# Mutations in an antibody Fv modelled against a SUI1 domain-containing protein

The target is a SUI1 domain-containing protein from Oxymonadida, and the sequence used may be one domain of it.

Target sequence: MSTNIPGITQVDPFKSEIEETAAGADGLIHLRVQNRVGKKKVTTITGFNDMVNFDAVLKRLQKDFNCGGSIVDDKEFGRVLRVNGDFRDQLKKFLVDNGMVHENQIKIHVG

Starting Fv: VH: DVQLQESGPGLVKPSQSLSLTCTVTGYSITDYGLWNWIRQFPGNELEWMGYINIFDMTSYNPSLKSRISITRDTSKNQFFLQLNPVTTEDTATYYCARADTKNFLFDYWGQGTLVTVSA VL: DIKMTQSPSLMSASPGEKVTMTCSASSSINSIYWYQQKPRSSPKPWIYLTSNLASGVPARFSGSGSGTSYSLTISSMEAEDAATYYCQQYSNLYWTFGAGTKLEIK

Predicted complex (target, then binder):
């Protein structure tokens, strides 16, 4: 099985710059922090395309950030990756460093 | 002591598939890095072909996008190039290389393998 | 698509001479990389992020530049510096190489 990566259309005669990234249809990854009960915070990542290996990404984030996390399906945002803590800046760096998105595809939300 | 080594056939016929293996020692391809194929034409021009990351996400040079596939086998610590179909214009020395995720430098290269595409 | 132009394509220098070669980008970039290649060898990392020397690179090498104009300088040429030097940019998950500057010893 020669697996070419999701999102590539075979025999597409149109070529453009490499725009295939982990970002989905709107082209943006959104990093938000939400407060939980007490002083605890959760960072959410939304906007990944469906072909991203969410389990592998979460497992690596939990190891590198020494944190818990989960993958949830949300009515508004679709598949959401969550990590316990405020990791907005570290997540941006992680996504860019691993070649998953361009830096300008990441929007960090305040509050 | 990270080492990369290319292997595969040195001669391929036009319209057939080119398949190469990069074997990595001294570092796990499941650790941080972008695992790249780069080729050098007889006129010495270098061309980045594509990478695979630790999450099996790939990125390809648009000029090759319809013909290229990069995959990996983590149990053997190997990643692979497939280019199909090939023409004589694909004759080149093929390198595998790691890009450092901190600075995107190609910090380790294989020794290269010459692939000739000839009838 | 960003095109990288290296100049000159070929140059010579005597031992002890200062050497400067240039690399131009078709549009502004944030930084540049340099690789040294000798015959029958793979390219070696040389300079990264414009001015940082890769491991093992002699201190006589330096890199500089910004925007669209970058250079590699050897403060005092040595015979072992004879090689081809490639510049390279990285942006937007895409790497582009220049055509190389071949540096010969006189």
């Amino acid at each position: 099985m020669s697996t070419n990566i999701p999102g590539i259309t075979q025999v597409d005669p149109f070529k453009s710059e490499i725009e295939e990234t982990a970002a989905g249809a709107d082209g943006l990854i959104h990093l938000r922090v939400q407060n939980r009960v007490g002083k605890k915070k959760v960072t959410t990542i939304t906007g990944f395309n469906d072909m991203v290996n969410f389990d592998a990404v979460l497992k690596r984030l939990q190891k590198d950030f020494n944190c818990g996390g989960s993958i949830v399906d949300d009515k508004e945002f679709g598949r959401v990756l969550r990590v316990n803590g405020d990791f907005r800046d570290q997540l941006k760096k992680f996504l860019v460093d691993n070649g998953m998105v361009h830096e300008n595809q990441i929007k960090i939300h305040v509050g | 002591d990270v080492q990369l080594q290319e292997s595969g056939p040195g001669l391929v016929k036009p319209s057939q598939s080119l398949s190469l293996t990069c074997t990595v020692t001294g570092y796990s391809i499941t650790d941080y890095g972008l695992w790249n194929w780069i080729r050098q034409f007889p006129g010495n021009e270098l061309e980045w072909m594509g990478y695979i990351n630790i999450f099996d996400m790939t990125s390809y040079n648009p000029s090759l996008k319809s013909r290229i596939s990069i995959t990996r086998d983590t149990s053997k610590n190997q990643f692979f190039l497939q280019l199909n179909p090939v023409t004589t214009e694909d004759t080149a020395t093929y390198y595998c290389a790691r890009a450092d995720t901190k600075n995107f430098l190609f910090d380790y290269w294989g020794q290269g393998t010459l692939v000739t595409v000839s009838a | 698509d960003i095109k990288m132009t290296q100049s000159p394509s070929l140059m010579s220098a005597s031992p002890g001479e200062k050497v400067t070669m240039t690399c131009s980008a078709s549009s502004s970039i944030n930084s540049i990389y340099w690789y040294q290649q000798k015959p029958r060898s793979s390219p070696k990392p040389w300079i990264y992020l414009t001015s940082n020397l890769a491991s093992g690179v002699p201190a006589r090498f330096s890199g500089s530049g910004s925007g669209t104009s970058y250079s590699l300088t050897i403060s005092s040429m040595e015979a072992e510096d004879a090689a081809t030097y490639y510049c390279q940019q990285y942006s937007n998950l895409y790497w582009t190489f220049g055509a190389g500057t071949k540096l010969e010893i006189k």

The site takes in target helix residues A56, V57, R60, K63 and D64, a helix and loop spanning K93 to H102, and nearby stretches at E17 to A22 and M51 to N53. Numbering is sequential along each chain. Antibody residues are marked heavy or light, and all others belong to the target. Both the structures and the outcomes come from prediction, with no binding measured.

## 1. Heavy position 34

Mutation of L to K at heavy position 34 is predicted to impair binding severely. In the starting design, which remains the baseline, this CDR-H1 leucine rests against target N98 and G99. The variant cannot be placed reliably, so its contacts are unknown, but burying a charge here is plausibly costly.

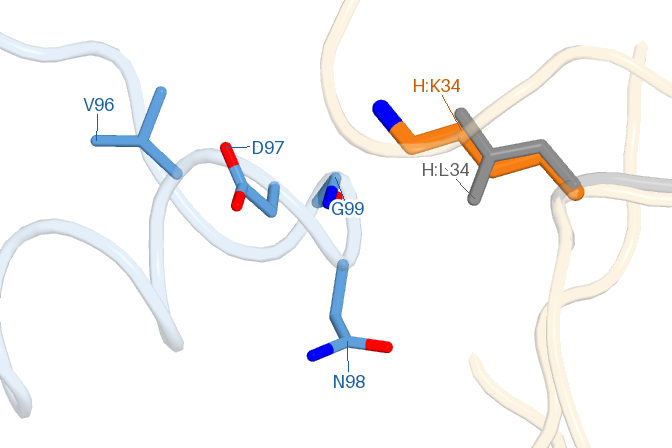
Heavy L to K at position 34 is overlaid on the earlier pose, with the old side chain gray, the new one orange and target V96 to G99 blue. The close-ups each come from a single predicted structure, whose polar contacts are dashed; the description keeps to bonds found in a majority of the models.

## 2. Heavy position 31, light positions 92 and 94

Combining D to E at heavy position 31, N to G at light 92 and Y to R at light 94 is expected to enhance affinity, and this variant becomes the baseline. The longer glutamate forms a salt bridge with target R60, which aspartate only grazed. Light G92 gives up most contact with H102, while light R94 comes just within reach of E17. The pose also shifts and light L93 meets V101, so no single mutation can be credited.

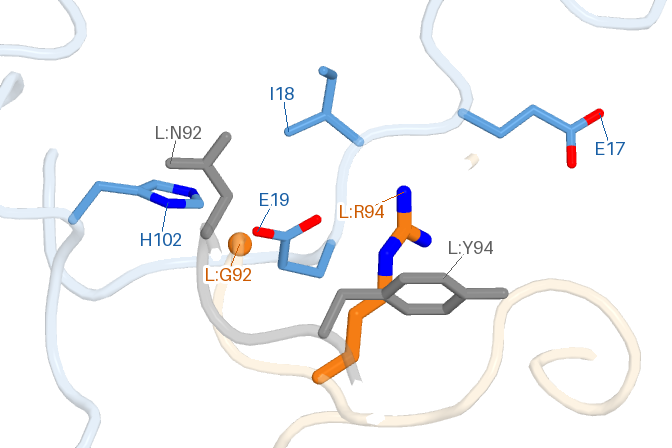
Light N to G at position 92 and Y to R at 94 appear with target E17, I18, E19 and H102.

## 3. Heavy positions 30, 31 and 32

The variant with T to Y at heavy position 30, E to Y at 31 and Y to K at 32 ranks far worse. Both new tyrosines have backbone hydrogen bonds to target R60, but the salt bridge disappears. Lysine loses the hydrogen bond of heavy Y32 to D64 and its packing against R60, D64, F94 and N98. A positive charge near R60 may add to the cost.

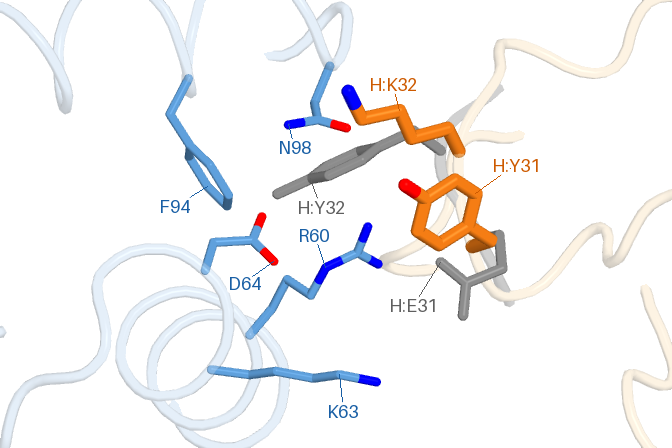
Heavy Y to K at position 32 and E to Y at 31 appear with target R60, K63, D64, F94 and N98.

## 4. Heavy position 104

Changing F to K at heavy position 104 is predicted to improve binding and is carried forward. The CDR-H3 phenylalanine lay against target D97, whereas lysine hydrogen-bonds to that residue's backbone. A positively charged donor probably suits this acidic helix end better than a nonpolar ring.

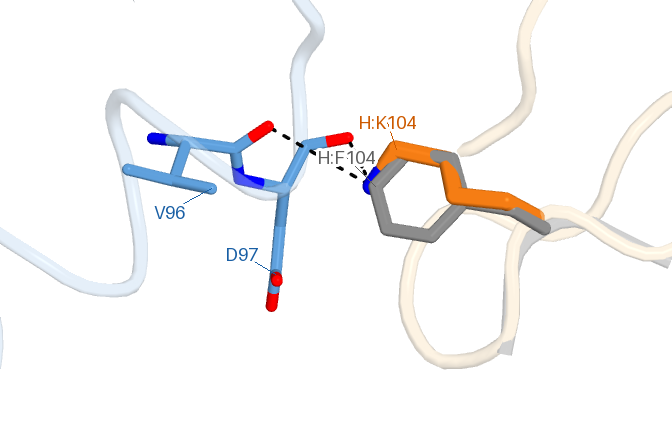
Heavy F to K at position 104 is shown beside target V96 and D97.

## 5. Heavy position 53

Mutation of N to G at heavy position 53 is expected to reduce affinity. Glycine cannot replace the asparagine's hydrogen bond to the backbone of target N98. Heavy L34 and heavy F55 also lose their packing with N98, although heavy I54 gains some. The asparagine may help position its neighbours.

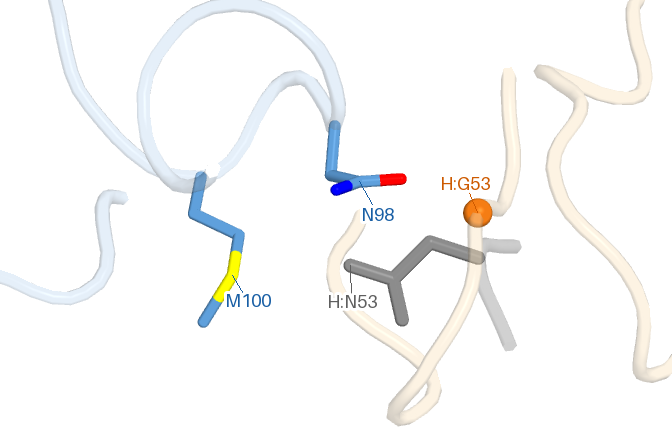
Heavy N to G at position 53 is shown with target N98 and M100.

## 6. Heavy position 31

Reverting E to D at heavy position 31 is predicted to be harmless, and the baseline keeps glutamate. The shorter side chain loses the salt bridge to target R60, which suggests that this bridge contributes little by itself.

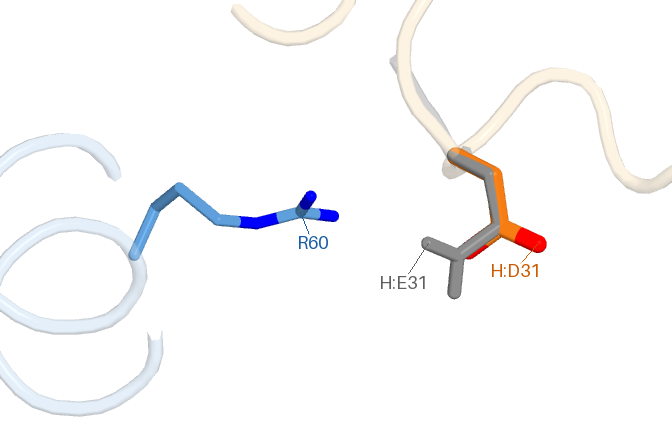
Heavy E to D at position 31 appears with target R60, the old binder overlaid on the new pose.

## 7. Heavy positions 55, 58 and 102

Together, F to W at heavy position 55, T to K at 58 and K to D at 102 are predicted to be very harmful. Tryptophan retains target V57, R60, F94, N98 and M100 but loses A56. The hydrogen bonds from heavy T30 to R60 and heavy Y32 to D64 also go, perhaps because the larger ring displaces CDR-H1. Heavy D102 gains a salt bridge to K93 but sits near the like-charged D97, and heavy position 58 still only brushes E20.

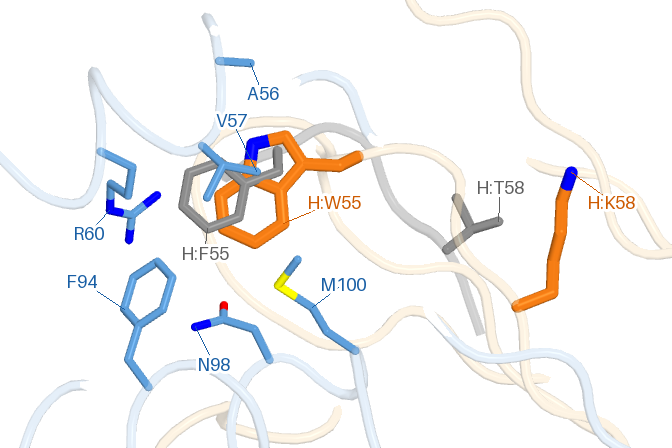
Heavy F to W at position 55 and T to K at 58 appear with target A56, V57, R60, F94, N98 and M100.

## 8. Heavy positions 32, 51 and 59, light position 92

With Y to E at heavy position 32, Y to H at heavy 51, S to Y at heavy 59 and G to F at light 92, the variant ranks worse. Heavy Y59 adds packing against target E20 and T21, as does light F92 against H102. These gains apparently fail to offset the losses: heavy E32 keeps only a glancing contact with R60, and heavy H51 lacks the tyrosine's hydrogen bond to the G99 backbone.

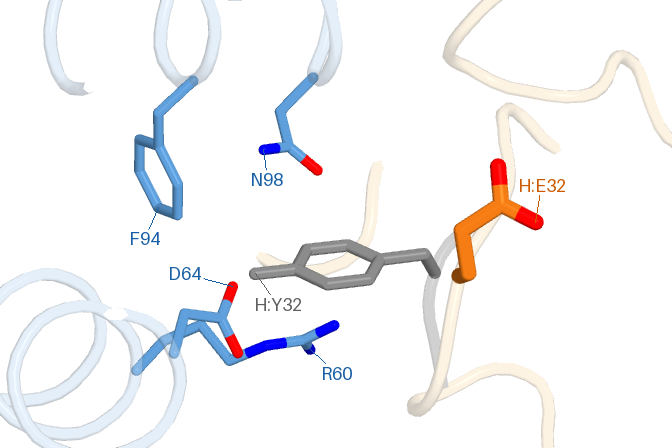
Heavy Y to E at position 32 is shown with target R60, D64, F94 and N98.

## 9. Heavy positions 31, 51 and 55

Mutating E to I at heavy position 31, Y to K at 51 and F to Y at 55 is expected to reduce affinity sharply. The replaced residues supplied the salt bridge to target R60, the hydrogen bond to G99 and the packing around V57, F94 and M100. The modelled complex is too uncertain to show which loss matters.

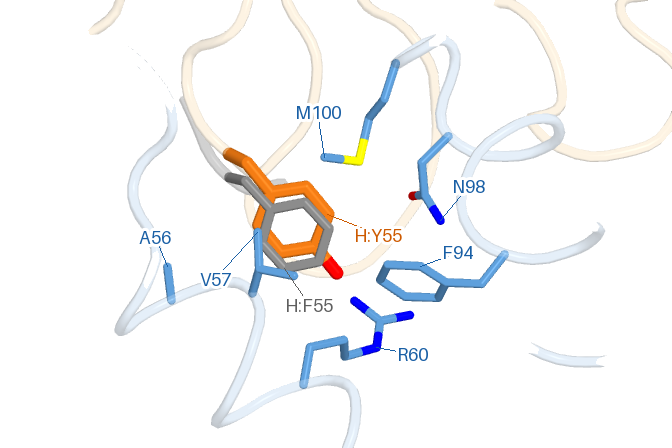
Heavy F to Y at position 55 appears with target A56, V57, R60, F94, N98 and M100.

## 10. Heavy positions 34 and 55, light position 92

The combination of L to V at heavy position 34, F to D at heavy 55 and G to S at light 92 ranks far worse. No dependable binding arrangement emerges. Aspartate is probably a poor match for the largely hydrophobic patch under heavy F55, and the shorter valine may not reach target N98, but neither effect is isolated.

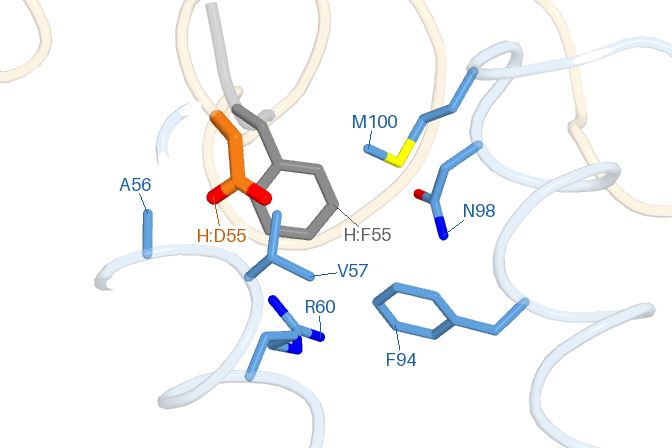
Heavy F to D at position 55 is overlaid on the earlier pose, with target V57, R60, F94 and M100 among the residues drawn.

## 11. Heavy positions 31 and 60, light positions 90 and 93

Changing E to D at heavy position 31, Y to F at heavy 60, Y to L at light 90 and L to R at light 93 is predicted to impair binding. Light L93 lay against target T21, G99 and V101, whereas arginine rests on H102 alone. Heavy F60 and light L90 lose faint contacts with E20 and G99, respectively. Heavy D31 drops the R60 bridge but was neutral alone, making the lost leucine packing a likelier cause.

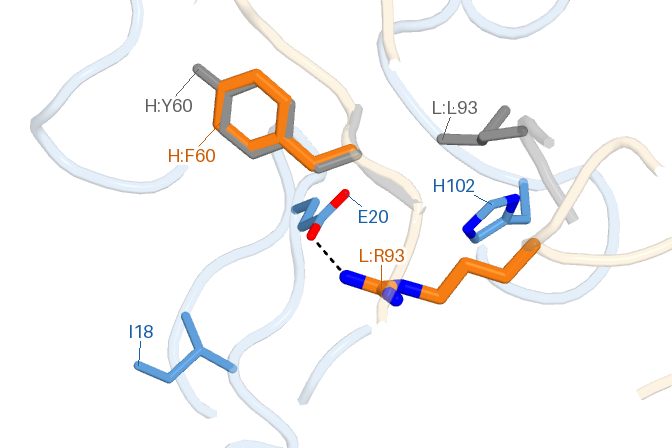
Light L to R at position 93 and heavy Y to F at 60 appear with target I18, E20 and H102, the old binder overlaid on the new pose.

## 12. Heavy positions 31, 51 and 53

Introducing E to L at heavy position 31, Y to V at 51 and N to S at 53 is predicted to be strongly harmful. The variant's placement is unresolved. Replacing the side chains that bonded to the backbone of target G99 and N98 may leave that segment unanchored, and leucine cannot bridge to R60.

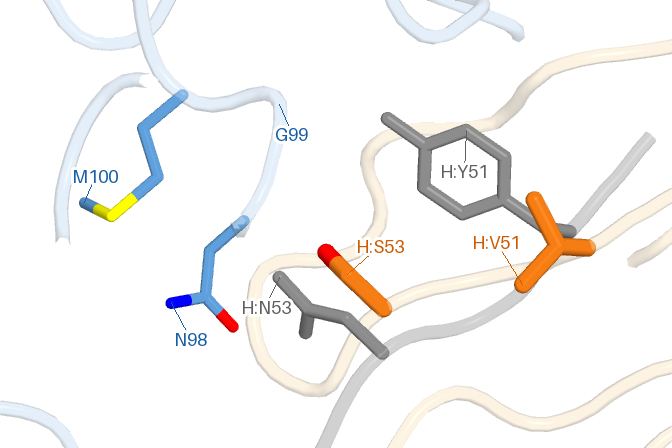
Heavy N to S at position 53 and Y to V at 51 are shown with target N98, G99 and M100.

## 13. Heavy position 102

The variant with K to S at heavy position 102 ranks about the same, so lysine stays. Either residue only skims target K93 and D97, consistent with a peripheral role.

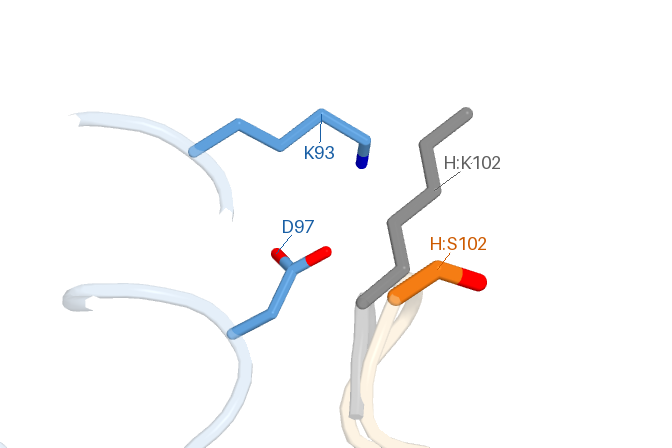
Heavy K to S at position 102 appears beside target K93 and D97.

## 14. Heavy positions 30, 54, 57 and 101

Together, T to D at heavy position 30, I to P at 54, M to V at 57 and T to E at 101 are predicted to be helpful, and all enter the baseline. The mutated residues' own contacts do not explain this. Heavy D30 keeps the backbone bond to target R60, heavy E101 stays against D97, heavy P54 loosens contact with R60, and heavy V57 holds A22 and M100 but loses T21.

The gains lie nearby: target N53 forms a backbone-to-backbone hydrogen bond with heavy F55 and also bonds to heavy D56, possibly because proline reshapes CDR-H2. Heavy E31 trades its R60 salt bridge for a backbone bond, and heavy Y32 leaves F94 and N98.

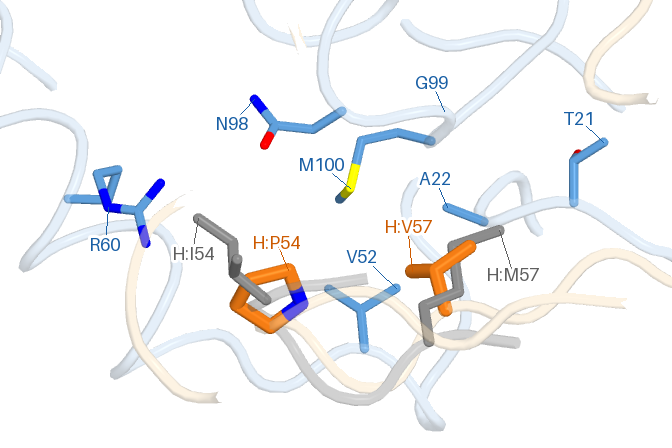
Heavy M to V at position 57 and I to P at 54 appear with target residues including T21, A22, R60 and M100.

## 15. Heavy position 55

On its own, F to Y at heavy position 55 is expected to reduce affinity greatly. Tyrosine keeps the phenylalanine's contacts and adds a hydrogen bond to target R60, so its own contacts do not explain the penalty. The hydroxyl may be hard to accommodate without disturbing CDR-H1, where heavy E31 loses a salt bridge to K63 and heavy Y32 its packing against D64.

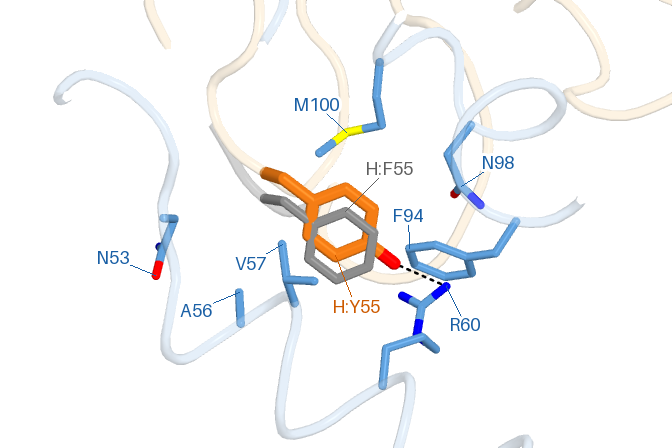
Heavy F to Y at position 55 is shown with target N53, A56, V57, R60, F94, N98 and M100.

## 16. Heavy positions 32 and 101, light position 93

With Y to M at heavy position 32, E to G at heavy 101 and L to Y at light 93, the variant ranks far worse. Methionine loses the hydrogen bond to target D64, glycine gives up packing against D97, and light Y93 retains H102 but not T21, G99 or V101. The pose shifts and the salt bridges to K63 and D97 disappear, so the cost may be shared.

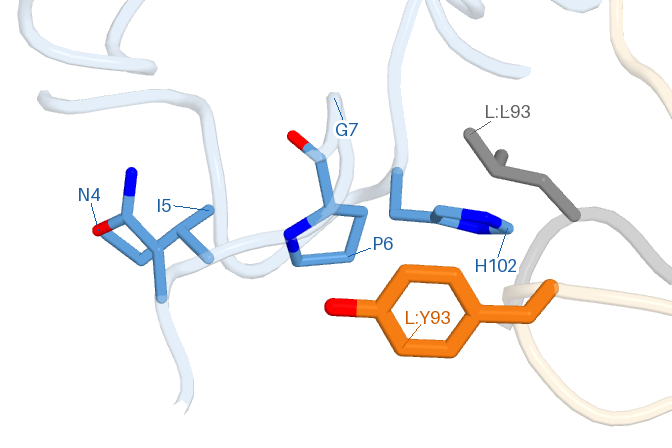
Light L to Y at position 93 appears with target N4 to G7 and H102, the old binder overlaid on the new pose.

## The resulting design

Variant 14, which also carries the mutations of variants 2 and 4, is the best overall and ranks far better than the start, with a confidently predicted interface.

Final Fv: VH: DVQLQESGPGLVKPSQSLSLTCTVTGYSIDEYGLWNWIRQFPGNELEWMGYINPFDVTSYNPSLKSRISITRDTSKNQFFLQLNPVTTEDTATYYCARADEKNKLFDYWGQGTLVTVSA VL: DIKMTQSPSLMSASPGEKVTMTCSASSSINSIYWYQQKPRSSPKPWIYLTSNLASGVPARFSGSGSGTSYSLTISSMEAEDAATYYCQQYSGLRWTFGAGTKLEIK

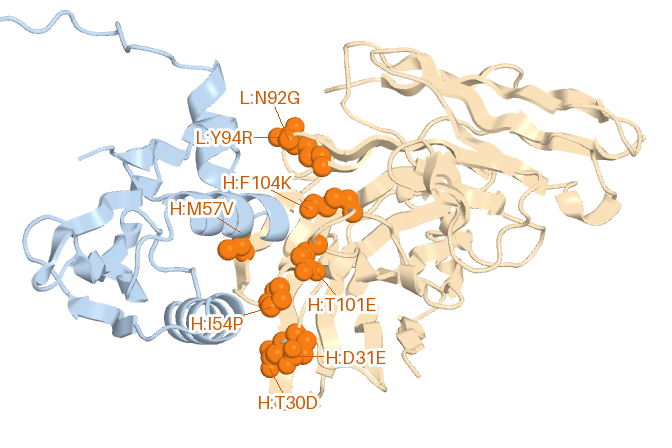
The final complex shows the target in pale blue and the binder in pale orange, with side chains that differ from the start as orange spheres.

## What the predictions favor

The predictions favor phenylalanine at heavy position 55, seated against target V57, F94 and M100. Even an added hydroxyl is heavily penalized, and variants containing tryptophan or aspartate there also fare poorly. Around target N98 and G99, they favor leucine over lysine at heavy 34 and a hydrogen-bonding asparagine at heavy 53. At heavy 104, lysine bonding to the D97 backbone is preferred to phenylalanine.

Evidence from combined mutations is less direct, but supports tyrosines at heavy 32 and 51 for hydrogen bonds to D64 and G99, leucine at light 93, and a CDR-H2 that reaches target N53. Heavy 31 tolerates either acidic residue and heavy 102 tolerates serine in the backgrounds tried. The changes to avoid are new charges at heavy 32, 34, 51 and 55, bulkier residues at heavy 55 or light 93, and loss of the hydrogen bonds to the backbone of target N98 and G99.